The target is phosphinothricin acetyltransferase from Weissella soli, or possibly one domain of it.

Target sequence: MIRLANLNDLSRLVDIYYQSVEKGGITADWATPDVPVAYLNNLSTHINNPQYPLYVIEDEAKNIIGYSYLAPTRQRAGWKNTVEITYYFDLNHVGRGLGSKMLAFIIDEATRLGYRSLLATIHAKNEASAALLKKFKFDQWGFYPEVVYNAHLDQWFDIGIFGRKLN

Starting minibinder: SDEKKDKRAEKFLEAITEIIKDRKDEDEEFAIDLIVAAFKNVAKRYKDSKNAKKDVKKFYKALKEIFKDNDEVQEEIDKSYEDAKEELK

The two are predicted to dock like this:
């Protein structure tokens, strides 16, 4: 079941995020193993935010097993109809169709909210996320070579920019 | 690892404390809701951490200082701390 997040969810969302950071190689966010105040504060700004909502996906026992939110791309007026999607899933629940359920939901919500374009920024080698995005009609619109430094691995990583239009 | 898990509650509460400092004067109701949620989050989700009781107590002391001149928020902090201690038993 997918629902709006609330403040009581925050520690669980941070735990899910840390799974991806610790594993590495699947998102751009794995470049910093510590959760900065800015990241947690950013999540909190999506609570009770009808413009850029944060959703959680729960299992039958009401455990949160993933989340996704819409975010502004740039704070300039001409960008207001384009949003970025971000998502994370509990790594012990991958392969259960969570990505497909969440993407279908968040795309419908972005459409309902009147947005015209979606962007997703992923690690260029994150094949699972790229396949998921392509399944939902995203195309690779851009590529940023070596723009992310993972200090844990002492490696530079490429970023793929995926996009699609709504309607 | 167990060491990383033991550090997560502390890092989460430190980040929450900074957010509260930034937001308390602009939106006190949000700050109170975040305090209540933070105690509840740690007591429920990090109770297996060997440092959870210490981390919650440190957070409590920091909040009491931040809101030292606000008796109503002090009472909410006290209530939330007692609830967290009970859950961590």
């Amino acid at each position: 079941m997918i629902r709006l997040a609330n403040l009581n969810d925050l520690s669980r969302l941070v735990d899910i995020y840390y799974q991806s950071v610790e594993k590495g190689g699947i998102t751009a966010d794995w470049a910093t193993p510590d959760v900065p105040v800015a990241y947690l504060n950013n999540l909190s700004t999506h609570i009770n935010n009808p413009q850029y909502p944060l959703y959680v996906i729960e299992d039958e026992a009401k455990n949160i097993i993933g989340y996704s939110y819409l975010a502004p791309t740039r704070q300039r007026a001409g960008w207001k109809n384009t949003v970025e999607i971000t998502y994370y899933f509990d790594l012990n629940h991958v392969g259960r169709g969570l990505g497909s359920k969440m993407l279908a939901f968040i795309i419908d919500e972005a459409t309902r909210l009147g947005y015209r374009s979606l962007l997703a920024t992923i690690h260029a080698k994150n094949e699972a996320s790229a396949a998921l995005l392509k399944k939902f009609k995203f195309d690779q619109w851009g590529f940023y070579p070596e723009v992310v430094y993972n200090a844990h691995l002492d490696q530079w990583f490429d970023i793929g920019i995926f996009g699609r239009k709504l309607n | 690892s167990d060491e990383k898990k033991d550090k997560r509650a502390e890092k989460f509460l430190e980040a929450i404390t900074e957010i509260i400092k930034d937001r308390k004067d602009e939106d006190e109701e949000f700050a109170i809701d975040l305090i209540v949620a933070a105690f509840k989050n740690v007591a429920k989700r990090y109770k297996d951490s060997k440092n959870a009781k210490k981390d919650v107590k440190k957070f409590y002391k920091a909040l009491k200082e931040i809101f030292k001149d606000n008796d109503e928020v002090q009472e909410e902090i006290d209530k939330s701390y007692e609830d967290a201690k009970e859950e961590l038993k």

All structures and binding changes described here are computed predictions, not measurements.

The first design combines R8Y, F12M, I16L and R45N, and predicted binding is sharply reduced. In the starting binder, R8 and R45 form salt bridges with target E22 and D15, while F12 and I16 meet target L40. The variant cannot be placed reliably, so lost charge pairing is only a possible cause.

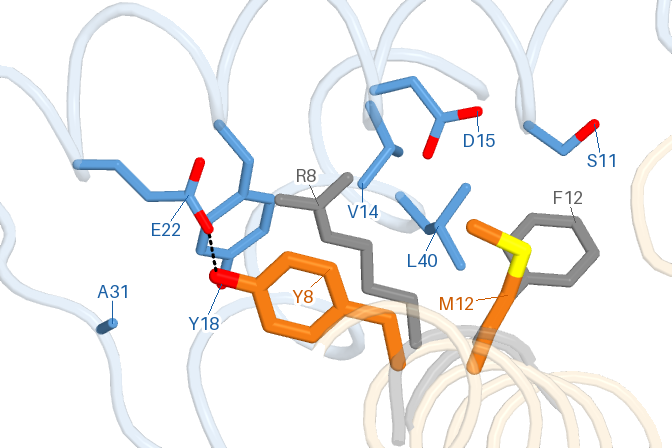
F12M and R8Y, with old side chains in gray, new ones in orange, and target residues including S11, Y18, E22 and L40 in blue. In every panel, a dashed line is a polar contact in that particular model; the description keeps to bonds found in a majority of the models.

R8W, A15S and D33Q together are predicted to weaken binding greatly. Tryptophan cannot keep the salt bridge to target E22, and serine brings a hydroxyl to where binder A15 touches the nonpolar target V37. Either could matter, but the modelled complex is too uncertain to tell.

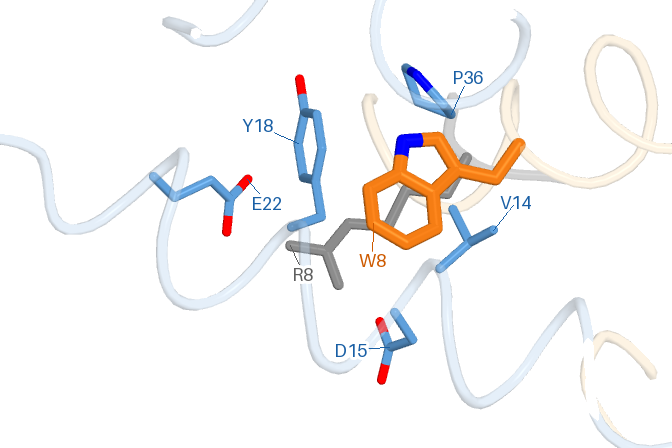
R8W with target V14, D15, Y18, E22 and P36.

With F12L, E18L, I19M and R45K, predicted binding is again much reduced. Binder F12 spans target L10, S11 and L40, a patch that the smaller leucine may fill poorly. Binder E18 and I19 also lie against the target, and without a dependable structure no single substitution can be blamed.

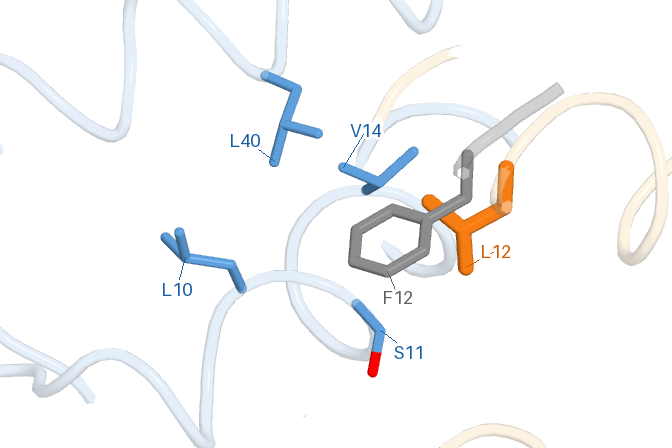
F12L with target L10, S11, V14 and L40.

The combination of K4I, F12M, E18Q and Y46L is predicted to weaken binding. It removes the ring at binder position 12 and the hydroxyl through which binder Y46 hydrogen-bonds to target D15. The new contacts cannot be determined.

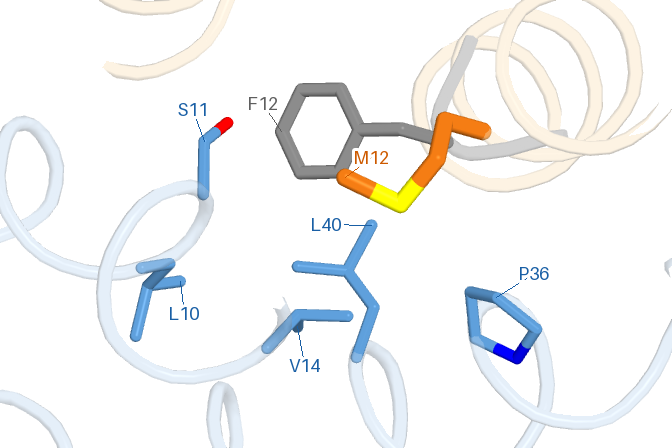
F12M with target L10, S11, V14, P36 and L40.

N41S with E75K is predicted to strengthen binding greatly, and this becomes the working design. Binder N41 hydrogen-bonds to target S11 and the backbone of target L7, whereas the serine only touches target N8. Binder position 75 makes no lasting contact either way. Losing hydrogen bonds does not explain a gain, though a shorter side chain may let the binder's second helix sit more comfortably.

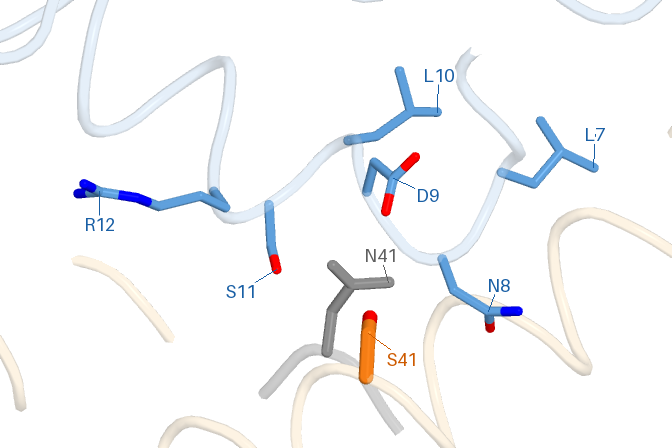
N41S with target residues L7 through R12.

Adding I19V, D33Q, S41L and R45Q leaves predicted binding far lower, with no reliable placement. Leucine may crowd the space beside target N8, glutamine gives up the salt bridge to target D15, and valine offers less surface to target L40 and N41.

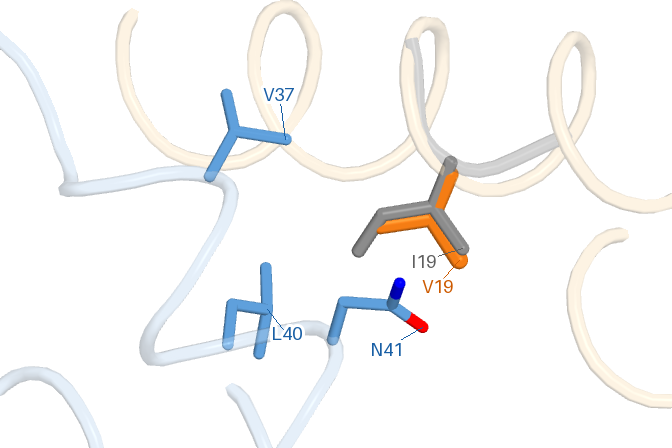
I19V laid onto the earlier design's pose, with target V37, L40 and N41.

For K11Y with I19L, predicted binding is reduced. The tyrosine keeps the contact that binder K11 makes with target P33 but cannot form its salt bridge to target D34. The leucine touches target N41 but lacks the isoleucine's contact with target L40, and binder R45 loses a hydrogen bond to target S11.

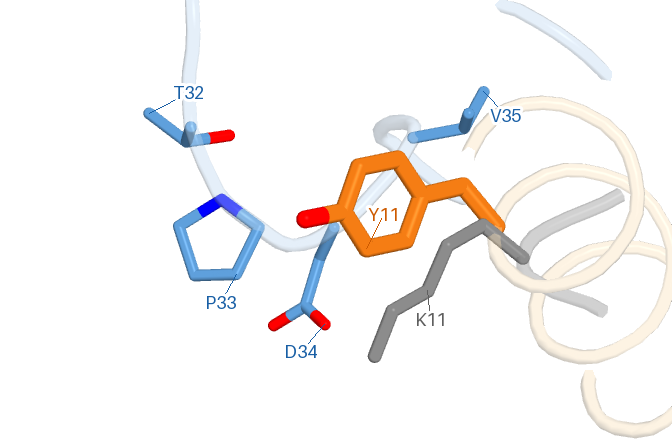
K11Y with target T32, P33, D34 and V35.

K11R paired with R23E is predicted to weaken binding substantially. The new arginine finds no steady partner, so the salt bridge to target D34 disappears despite the conserved charge. Reversing the charge at binder position 23 removes a hydrogen bond to target N41, and binder R45 again loses its bond to target S11.

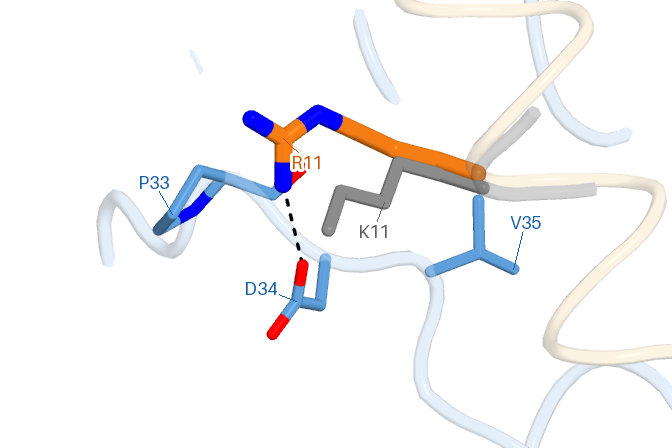
K11R with target P33, D34 and V35.

Predicted binding is improved by K7R, I16V and I19L, which are carried into the working design. Binder V16 still meets target L40, and this time binder L19 reaches both target L40 and N41, so leucine can suit this position. Binder R7 makes no persistent contact. The contacts do not account for the gain, since binder F12 actually loses touch with target L40.

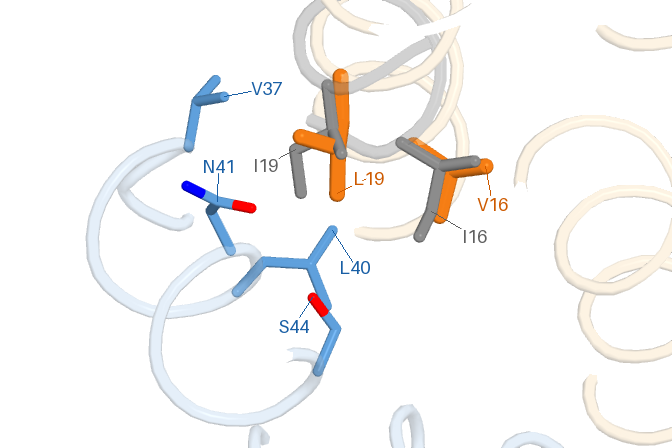
I19L and I16V with target V37, L40, N41 and S44.

E18R, D33N and R45K leave predicted binding essentially unchanged, and they are not kept. Binder position 18 touches target V37 with either charge, which suggests that the side chain's carbon stem makes the contact. Binder K45 preserves the salt bridge to target D15 and hydrogen-bonds to target S11. Binder R8 gains a salt bridge to target D15 as binder Y46 loses its hydrogen bond there, possibly an even trade.

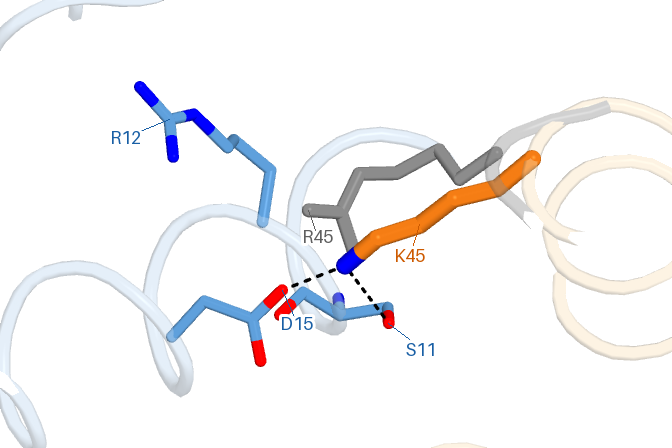
R45K with target S11, R12 and D15.

K11R, R23K, A31Y and L63A are predicted to strengthen binding, and all join the working design. Binder R11 now leaves the lysine's partners, target P33 and D34, to pair with target D15 and lie against target Y18 and P36. Binder F12 regains target L40, and binder A15 meets target P36 and V37. Binder K23 and Y31 only graze target N41, and binder A63 makes no steady contact. The arginine's new seat plausibly helps, but its earlier showing alongside R23E suggests that its value depends on the rest of the binder.

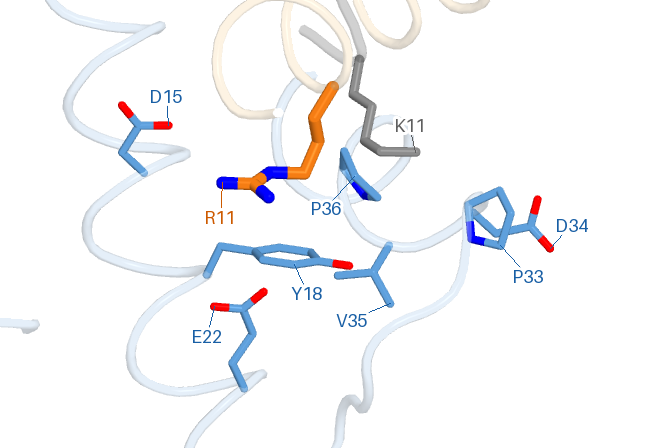
K11R with target D15, Y18, E22, P33, D34 and P36.

With A37H and Y46R, predicted binding is greatly reduced. Binder A37 fits against target L7 and N8, where a histidine ring may lack room. Arginine could in principle pair with target D15 in place of the tyrosine's hydrogen bond, but the complex is too uncertain to show whether it does.

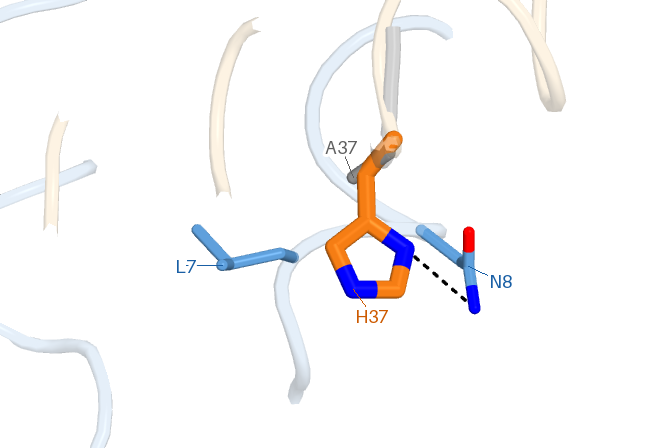
A37H with target L7 and N8.

The design carrying R8Y, E10D and R45G is predicted to weaken binding. Glycine gives up the arginine's hydrogen bonds to target S11 and the backbone of target N8, along with its contact with target R12, and it may also loosen the helix. Binder F30 loses target I47. Binder Y8 gains a hydrogen bond and binder R11 a salt bridge, both to target E22, but these apparently do not compensate. Binder position 10 has no lasting contact.

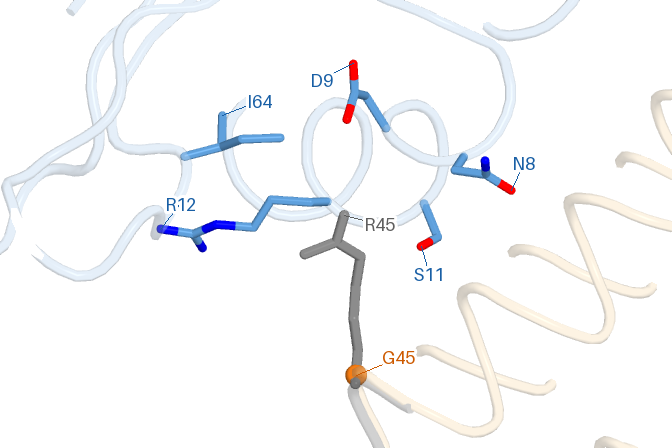
R45G with target N8, D9, S11, R12 and I64.

Predicted binding is also reduced with E18F, Y31F and D33Y. Binder F18 touches target V37 just as the glutamate does, binder Y33 still only brushes target L7, and binder F31 loses a faint contact with target N41. The added rings find no new partners, and although binder L19 reaches target V37, binder F30 again loses target I47.

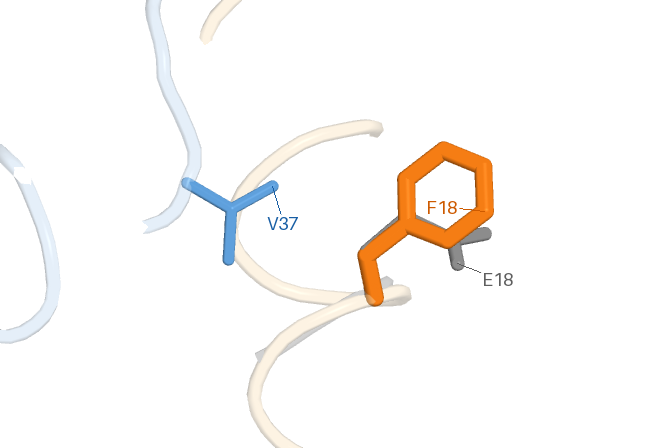
E18F with target V37.

R8K, D33F, K40V and S41A are predicted to weaken binding severely. In the working design, binder S41 now hydrogen-bonds to target S11, which alanine's side chain cannot do, and binder R8 rests against target D15. The missing hydroxyl is a reasonable suspect, but the variant has no trustworthy placement to support this.

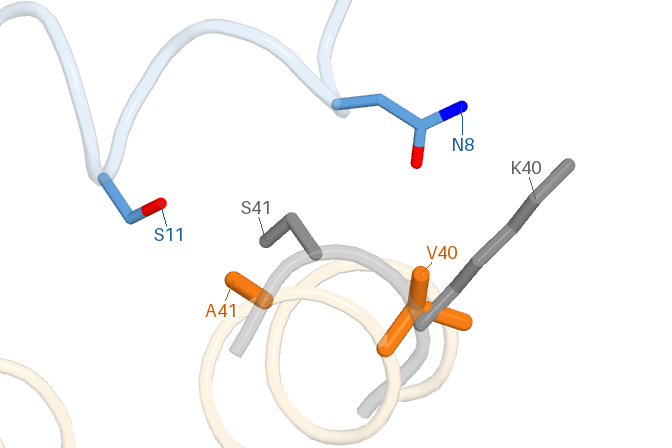
S41A and K40V with target N8 and S11.

Under R8V and Y46K, predicted binding is much reduced. Valine still touches target D15, but lysine fails to replace the tyrosine's hydrogen bond to that residue, despite its complementary charge. Binder R11 also loses its salt bridge to target D15, and binder S41 its bond to target S11. A new salt bridge from binder K4 to target E22 seems insufficient to offset these losses.

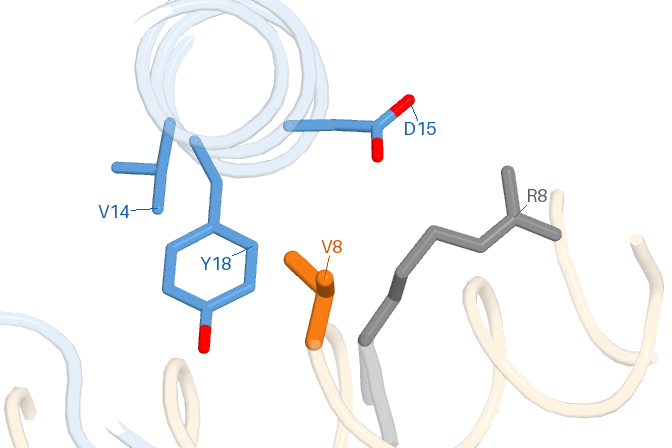
R8V with target V14, D15 and Y18.

The best design overall carries K7R, K11R, I16V, I19L, R23K, A31Y, N41S, L63A and E75K. Its predicted binding is greatly improved over the start, and its interface is modelled with confidence.

Final sequence: SDEKKDRRAERFLEAVTELIKDKKDEDEEFYIDLIVAAFKSVAKRYKDSKNAKKDVKKFYKAAKEIFKDNDEVQKEIDKSYEDAKEELK

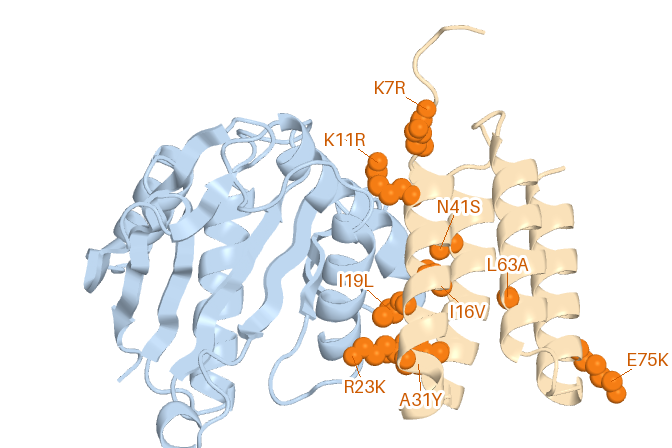
The final complex, with the target in pale blue, the binder in pale orange, and side chains that differ from the start as orange spheres.

Because substitutions always come in groups, the preferences at individual positions are inferences. The predictions favor a nonpolar face on the binder's first helix: F12 against target L10, S11, V14 and L40, a small A15 against target P36 and V37, and aliphatic V16 and L19 over target L40. Binder position 18 appears to accept either charge. Around target D15, they favor binder R8, R11 and Y46, which supply positive charge and a hydrogen-bonding hydroxyl.

On the binder's second helix, they favor F30 against target L7, S44 and I47, a small A37 beside target L7 and N8, and a small, polar S41 near target S11. Binder position 45 seems to need a long, positive side chain that can also bond to target S11, with arginine retained and lysine tolerated in one design.

The predictions argue against bulk at binder positions 37 and 41, extra aromatic rings at 18 and 33, an acid at 23, and loss of the positive charge at 45. Every design that replaces binder R8, F12 or Y46 is predicted to bind more weakly, so these are best preserved.